The target is a WYL domain-containing protein from an Acidobacteriota bacterium, possibly a single domain of it. Its site, a patch of strands and neighbouring loops, is bound here by a nanobody. Every structure and change in binding described is a computational prediction, not a measurement.

Target sequence: MVDAMELQSACDASLRFAIENKRLVCFLYNSKWRVAEPHDYGVKHGASRLLVYQVRGESSGIVRGWKLLDTAKIDQLAVLEATFRGTRGRPDQHHIHWDELFARVR

Starting nanobody: EVQLLESGGGLVQAGDSLRLSCAASGRTSSINIIGWFRQAPGKEREFVAAISWRGGTTYYADSVKGRFTISRDNAKNTVYLQMNSLKPEDTAIYYCAALLVRFGDLEVDAGFYAYWGQGTQVTVSS

Predicted structure:
């Protein structure tokens, strides 16, 4: 049985690394595999959350677009070698308020 | 959480054949595609061949089409690359890699493959 603290620690470090290095991430969420740009990672409404722009993978609706994810539901996270250009839109146009921001892509 | 191990590399002469193996372990149900890539000294990794994990659909780079055959042994969670009519230009470290995303088309860009083996050296002398 894998220690929950070790699993959360691995996810935290990987998310910070991917955001800092503008790396795409691949993961399972609600039984669907996704590839996405990790943009913001932090606490919102009492939970650890990740703002991504999904670029590939599965969805019940539109695949490409912004998704706000509960990090506790992210499974099998892998940081890919593929990169992305960084933040989308203007640097001063952040649409989500965070209670605590751990990392934000530039 | 997928581990890949390549084997079967070696030194051969031009015109010879080799068969590479890629043994997958761990959460193999997560695999969508296994691809083979190769890297010659001083060059970037290039796509060689791929096979879908479930459907068996195959794809080959133009440089190896007709000479290489990719196949899968479902019972052994192993993918093979049969390399016939080897040329000195085929000299490289050969890597297998796993693509986890269920997507319609085959992916040739190494950057989207999540798990990689450590590689096996193939050397073809003239």
């Amino acid at each position: 049985m894998v220690d929950a603290m070790e699993l959360q620690s691995a996810c935290d470090a990987s998310l910070r690394f991917a955001i800092e290095n503008k790396r795409l991430v691949c993961f399972l969420y609600n039984s669907k595999w996704r590839v996405a740009e990790p943009h913001d990672y932090g606490v919102k409404h009492g939970a650890s959350r990740l703002l991504v722009y999904q670029v590939r993978g599965e969805s019940s609706g539109i695949v490409r677009g912004w998704k706000l994810l509960d990090t506790a539901k992210i499974d099998q996270l892998a940081v890919l070698e593929a990169t992305f250009r960084g933040t989308r839109g203007r640097p001063d146009q952040h649409h989500i308020h965070w209670d605590e921001l751990f990392a934000r892509v530039r | 959480e997928v581990q890949l191990l390549e084997s079967g590399g070696g030194l051969v002469q031009a015109g010879d054949s080799l068969r590479l193996s890629c043994a997958a372990s761990g959460r193999t149900s997560s695999i969508n595609i296994i691809g083979w890539f190769r890297q010659a000294p001083g060059k970037e990794r290039e796509f060689v061949a791929a096979i879908s994990w479930r459907g068996g659909t195959t794809y080959y780079a133009d440089s190896v089409k007709g000479r290489f055959t990719i196949s899968r042994d479902n019972a052994k969670n192993t993918v093979y690359l049969q390399m016939n009519s080897l040329k000195p230009e085929d000299t490289a470290i050969y890597y297998c890699a796993a693509l986890l995303v269920r997507f319609g088309d085959l992916e040739v860009d190494a950057g989207f493959y999540a798990y990689w083996g450590q590689g096996t050296q193939v050397t073809v002398s003239s």

Numbering runs sequentially along each chain, not by an antibody scheme. The nanobody's CDR3 lies across the target's Leu24, Cys26, Trp33, Val35, Arg56 and Ala82. CDR1 reaches Trp33, Asp75 and Gln76, and framework Arg45 forms a salt bridge with the target's Glu81. Each round mutates the best design so far, called the reference. Mutated positions are always the binder's, and the residues they contact are the target's.

The first round pairs F112Y with Y115R in CDR3. Phe112 rests against Leu24, Val35, Arg56 and Ala82, while Tyr115 has no steady partner. The predicted result is a gain in binding over the starting design, and the pair becomes the reference. Tyr112 leaves Val35 but hydrogen bonds to Arg56, Arg115 hydrogen bonds to the Gln76 backbone, and the binder's Ala114 meets Cys26. Either new polar contact could account for the gain.

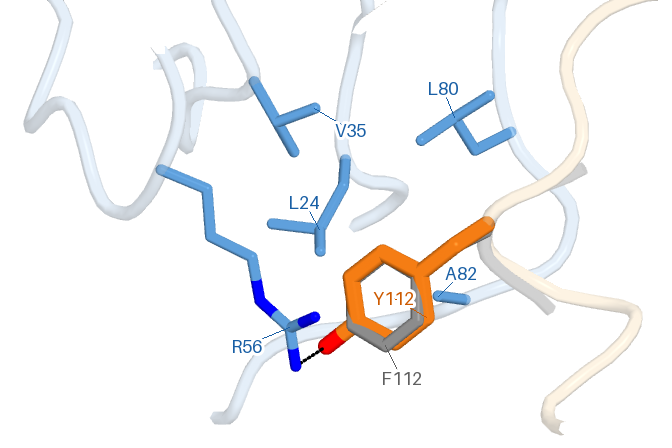
F112Y beside Leu24, Val35, Arg56 and Ala82, with the old side chain gray, the new one orange and target residues blue. Each close-up shows one of several predicted models, with close polar atoms joined by dashes; the text goes by what most predictions agree on, which may be fewer bonds.

Next come R102K and Y112R. Arg102, also in CDR3, only grazes Gly57, whereas Tyr112 contacts Leu24, Arg56 and Ala82. Together they sharply reduce predicted binding, and the variant cannot be placed reliably. A positive charge beside Arg56 may be unwelcome, but the two effects cannot be separated.

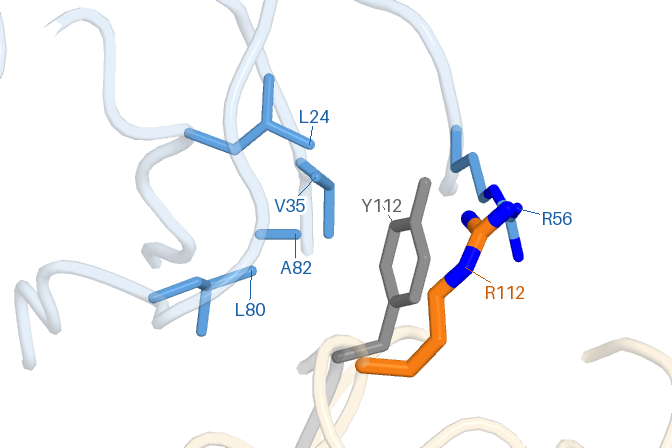
Y112R overlaid on the reference pose, near Leu24, Arg56 and Ala82.

Y113M replaces a CDR3 ring that just brushes Leu80. Predicted affinity falls steeply, and no trustworthy pose emerges. So faint a contact does not explain this; Tyr113 may instead support the loop's shape.

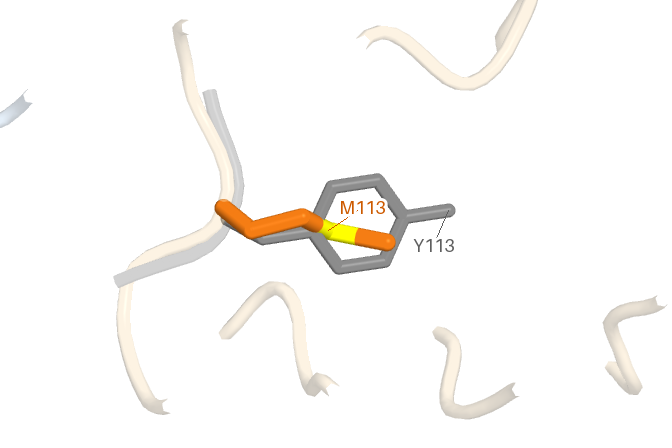
Y113M overlaid on the reference pose, with no target residue close enough to draw.

Y112D removes the ring lying against Leu24, Arg56 and Ala82. Introducing it greatly lowers predicted binding and leaves the pose uncertain. Aspartate could in principle pair with Arg56, but it is probably too short and polar to cover the nonpolar surface alongside.

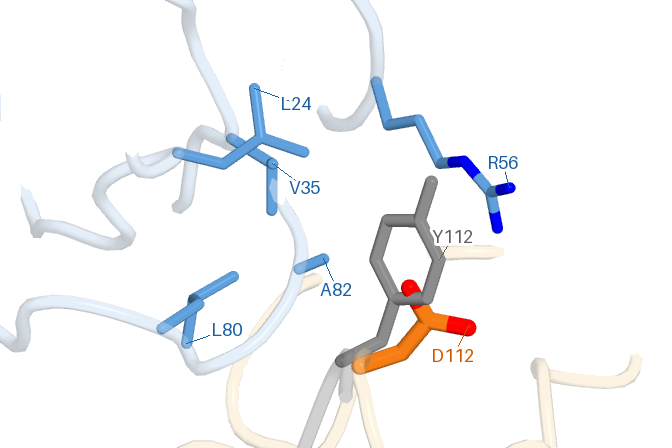
Y112D overlaid on the reference pose, near Leu24, Arg56 and Ala82.

R102H and Y112T alter the arginine near Gly57 and the tyrosine bonded to Arg56. Following them, the target is predicted to be bound far worse, with no dependable placement. Threonine offers a hydroxyl without tyrosine's reach or flat face, though histidine may share the blame.

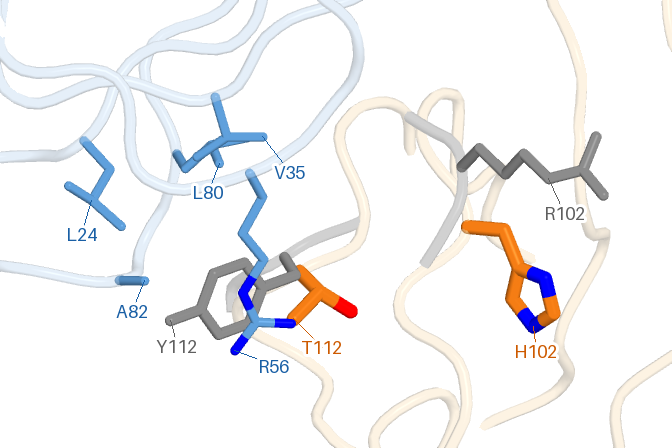
Y112T, from the variant with R102H, overlaid on the reference pose near Leu24, Arg56 and Ala82.

R102L changes only the residue that skims Gly57. Given this mutation, the binder is expected to bind far worse, and its pose is unresolved. Arg102 thus matters more than its contacts suggest, perhaps by organizing CDR3, and its loss may have contributed to both earlier paired results.

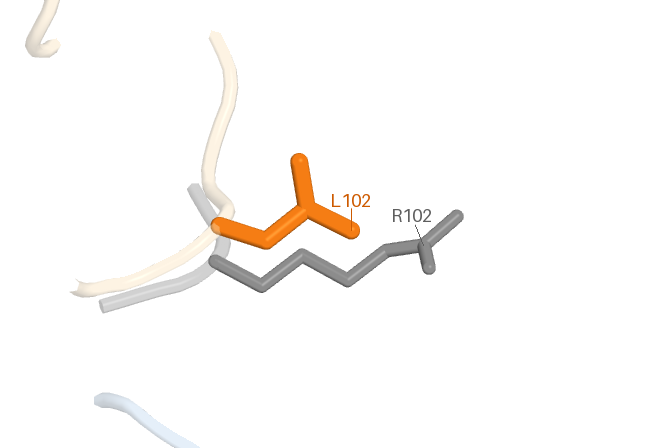
R102L, with no target residue close enough to draw.

Y112L puts an aliphatic side chain where the ring meets Leu24, Arg56 and Ala82. The predicted result is a large loss relative to the reference, without a credible pose. Hydrophobicity alone appears insufficient: phenylalanine and tyrosine both sit here, which points to aromatic shape.

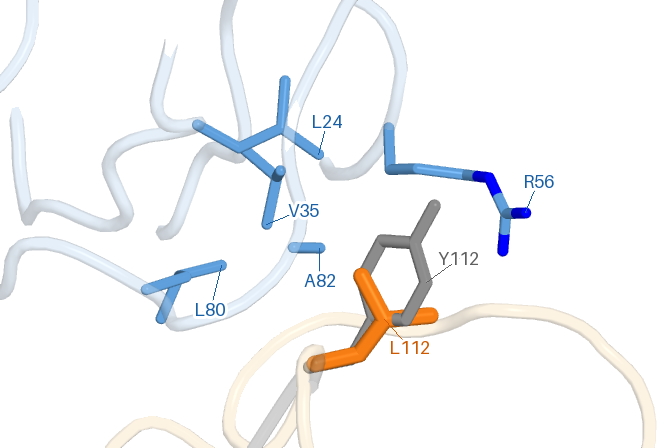
Y112L near Leu24, Val35, Arg56 and Ala82.

V101F arrives with V108T, both in CDR3. Val101 touches Trp33, Arg34 and Val35, while Val108 makes no lasting contact. The pair improves predicted binding and is carried forward. Phe101 spans Cys26, Trp33 and Val35, and Thr108 stays clear of the target. Nearby, the binder's Phe103 moves from Arg56 to Gly57, its Leu106 meets Arg56, and its Glu107 loses a salt bridge to Arg56; Ser30 also leaves Trp33. Fuller coverage of the hydrophobic strand surface by Phe101 is plausible, though not isolated.

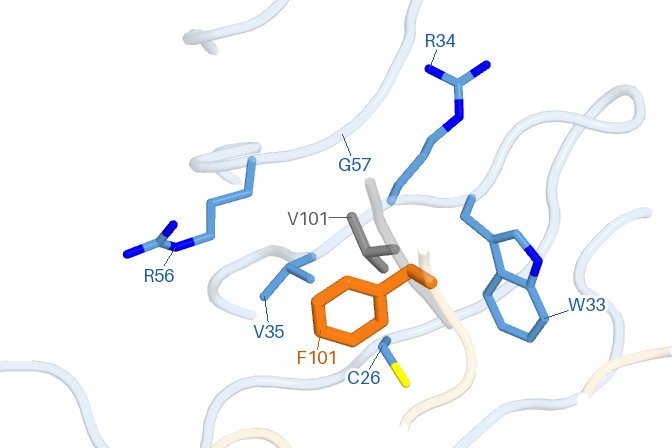
V101F among Cys26, Trp33, Val35 and Arg56.

In CDR1, S30F replaces a serine that hydrogen bonds to Gln76. Predicted affinity holds about steady, so the reference stays. Phe30 lies against Leu28, Trp33 and Gln76, but the hydrogen bond goes, as does the binder's Arg27 packing with Gln76. The gains and losses seem to cancel.

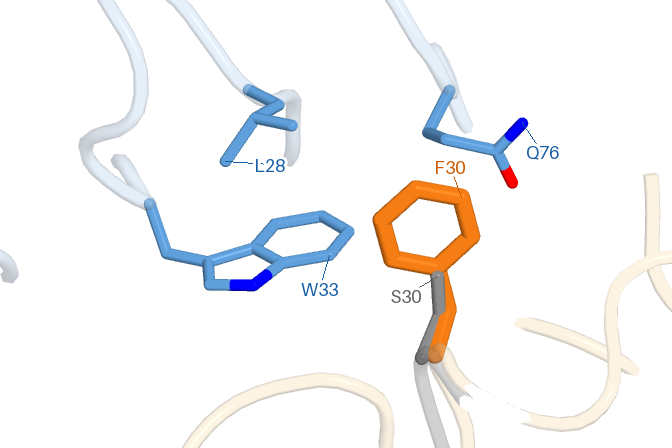
S30F beside Leu28, Trp33 and Gln76.

L100A and G111I act on separate parts of CDR3. Leu100 leans on Trp33, and Gly111 makes backbone hydrogen bonds with Glu81 and Ala82. Introducing both lowers predicted binding severely, and no reliable pose remains. Alanine offers Trp33 less surface, and isoleucine's branch next to the main chain might disturb the backbone pairing.

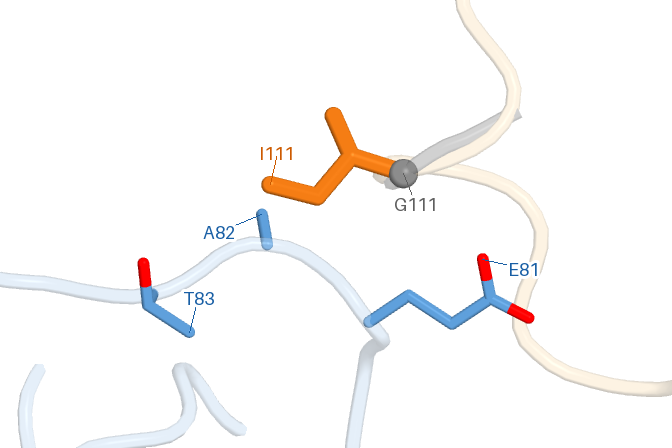
G111I overlaid on the reference pose, near Glu81, Ala82 and Thr83.

The next round combines F101M and R115V. Phe101 covers Cys26, Trp33 and Val35, while Arg115 now hydrogen bonds to the Leu77 backbone and touches Ala78. The target is predicted to be bound much worse. Met101 reaches only Val35 and Arg56, and Val115 disengages. At Arg56, the binder's Glu107 salt bridge returns and its Leu106 contact goes. Losing either the ring on Trp33 or the backbone bond could be responsible.

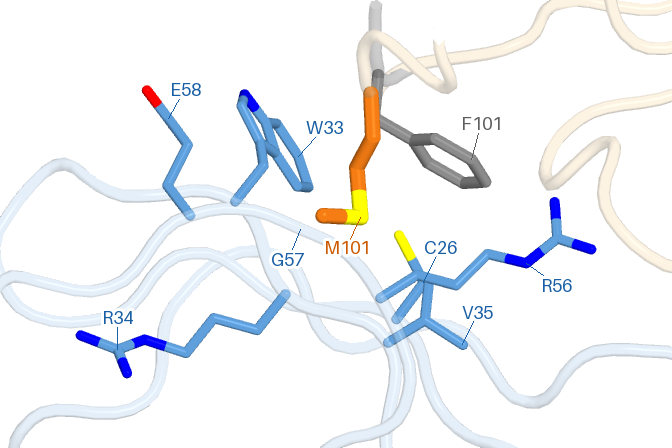
F101M amid Cys26, Trp33, Val35 and Arg56.

L100A alone shortens the side chain against Trp33. The binder is expected to bind worse. Ala100 still touches Trp33, and the binder's Ser30 and Tyr112 pick up Trp33 and Val35 respectively, apparently without replacing leucine's bulk. The loss is milder than with G111I included, suggesting that isoleucine carries its own cost.

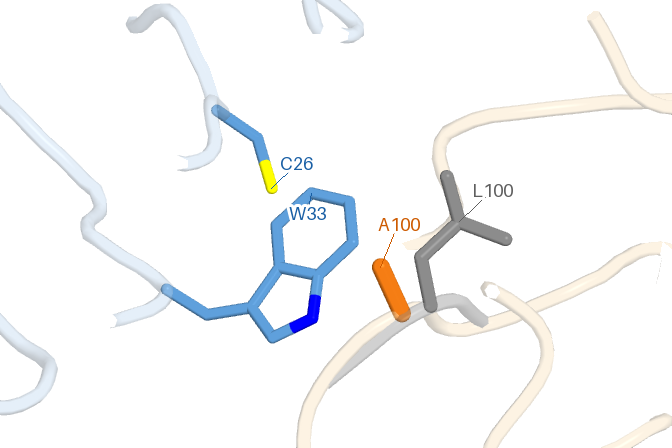
L100A beside Cys26 and Trp33.

L100V and Y112L change the leucine on Trp33 and the tyrosine on Leu24, Arg56 and Ala82. The predicted result is a heavy loss, with the placement in doubt. Y112L was already very costly by itself, so little can be inferred about valine.

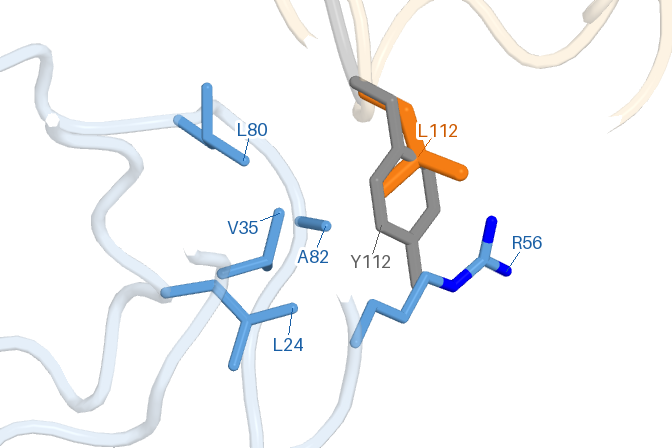
Y112L near Leu24, Val35, Arg56 and Ala82.

L100Y and R115Y put rings in place of the leucine on Trp33 and the arginine at Leu77 and Ala78. They greatly reduce predicted binding. Tyr100 keeps Trp33, joined by the binder's Ser30, and Tyr115 keeps Ala78 but not the bond to Leu77. That missing bond is shared with the R115V variant, making it a likely cause, although Tyr100 may also fit poorly.

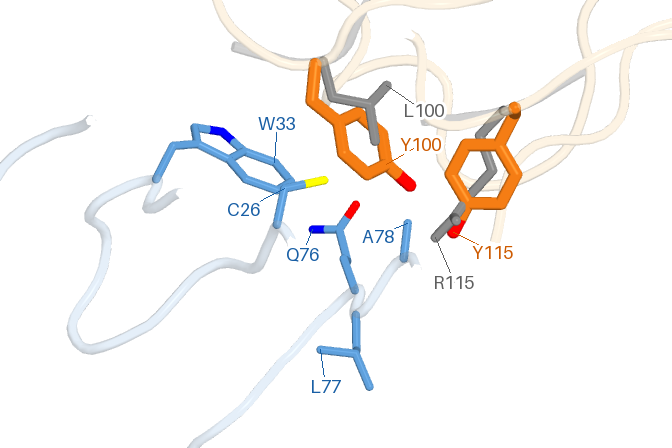
R115Y and L100Y with Cys26, Trp33, Leu77 and Ala78.

G111R adds a side chain where glycine pairs with the Glu81 and Ala82 backbone. Predicted affinity rises, and this becomes the reference. Arg111 preserves the pairing and also lies against both residues, while the binder's Phe103 regains Arg56. A long side chain, unbranched at its base, probably adds surface without straining the backbone. Glu81's negative charge may help, though no salt bridge with Arg111 appears.

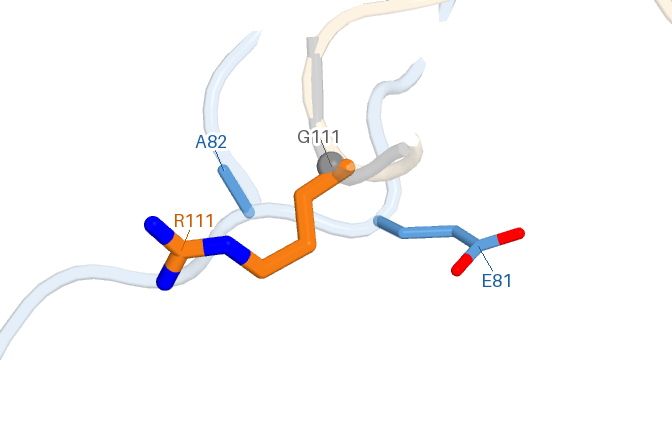
G111R alongside Glu81 and Ala82.

T57S trims a CDR2 residue with no steady target contact. Introducing it leaves predicted binding essentially intact, and the reference is unchanged. Ser57 is equally uninvolved, as suits a small change outside the interface.

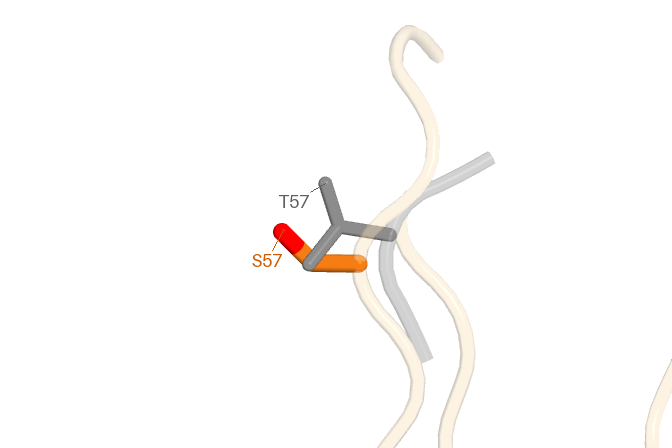
T57S, with no target residue close enough to draw.

R27G is paired with R111S. CDR1's Arg27 forms a salt bridge with Asp75 and touches Gln76, while Arg111 runs along Glu81 and Ala82. Afterwards the target is predicted to be bound far worse. Gly27 loses its partners, whereas Ser111 retains both backbone pairing and packing. The lost salt bridge is the likelier cause, but serine's smaller size and lack of charge may contribute.

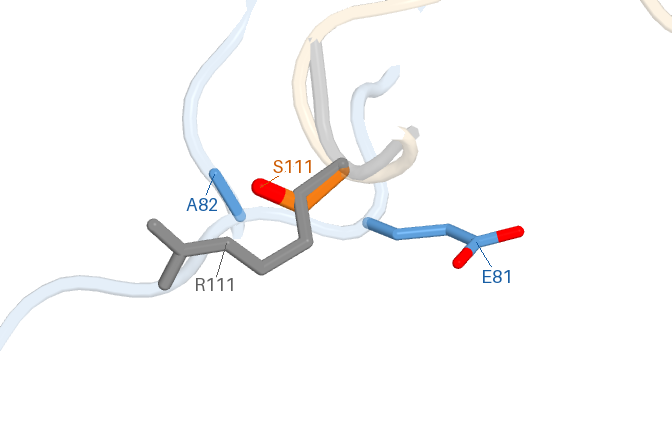
R111S alongside Glu81 and Ala82.

L106T swaps a CDR3 leucine resting on Arg56 for a smaller, polar residue. The binder is expected to bind better, and the mutation is kept. Thr106 has no steady target contact. The binder's Phe101 leaves Cys26 and gains Arg56 and Gly57, and its Ser30 regains Trp33. Its Phe103 releases Gly57, and Leu100 loses a backbone hydrogen bond to Trp33. This mixed exchange does not clearly explain the gain; removing leucine may let Phe101 settle against Arg56.

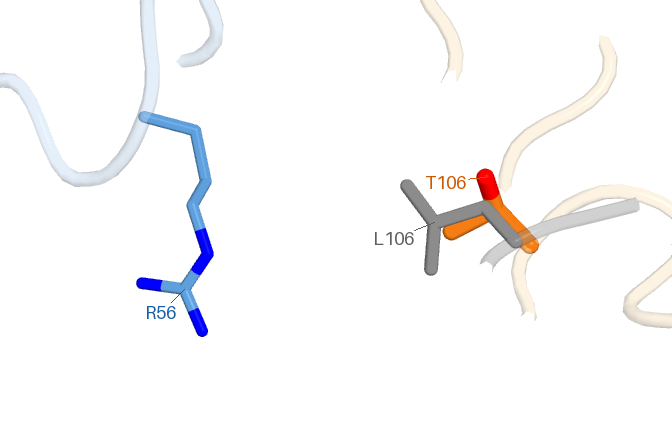
L106T near Arg56.

The best design carries V101F, L106T, V108T, G111R, F112Y and Y115R. It is predicted to bind far better than the starting nanobody, with a confidently modelled interface.

Final sequence: EVQLLESGGGLVQAGDSLRLSCAASGRTSSINIIGWFRQAPGKEREFVAAISWRGGTTYYADSVKGRFTISRDNAKNTVYLQMNSLKPEDTAIYYCAALLFRFGDTETDARYYARWGQGTQVTVSS

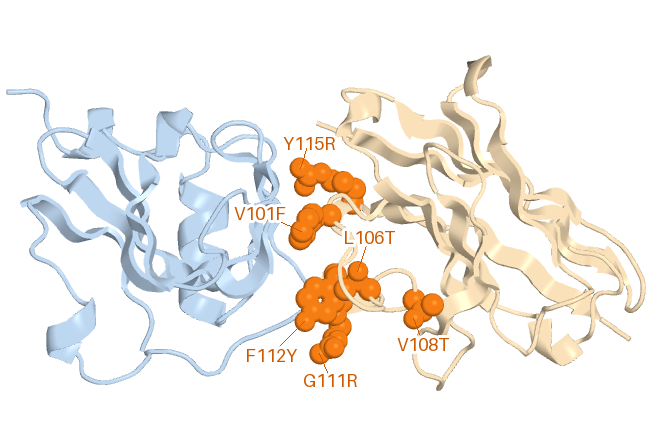
The final complex, with the target pale blue, the binder pale orange and side chains changed from the start as orange spheres.

Against this target, the predictions favor hydrophobic and aromatic side chains over the strands: leucine at binder position 100 against Trp33, and phenylalanine at 101 reaching from Trp33 to Arg56, Gly57 and Glu58, with Phe103 also on Arg56. Position 112 needs an aromatic ring, although Tyr112 ends up contacting only Ala82.

Along the target's loops, they favor arginines: Arg27 with Asp75, Arg45 with Glu81, Arg111 paired with the Glu81 and Ala82 backbone, and Arg115 bonded to the Leu77 backbone. The evidence for Phe101, Arg27 and Arg115 comes from paired mutations, and Arg45 and Phe103 are untested. Threonine is preferred to leucine at 106, while 30 and 57 tolerate the substitutions tried.

The predictions argue against a non-aromatic residue at 112, alanine at 100 and probably isoleucine at 111. They also favor leaving Arg102 and Tyr113 alone, since replacing either is very costly despite how little they touch the target.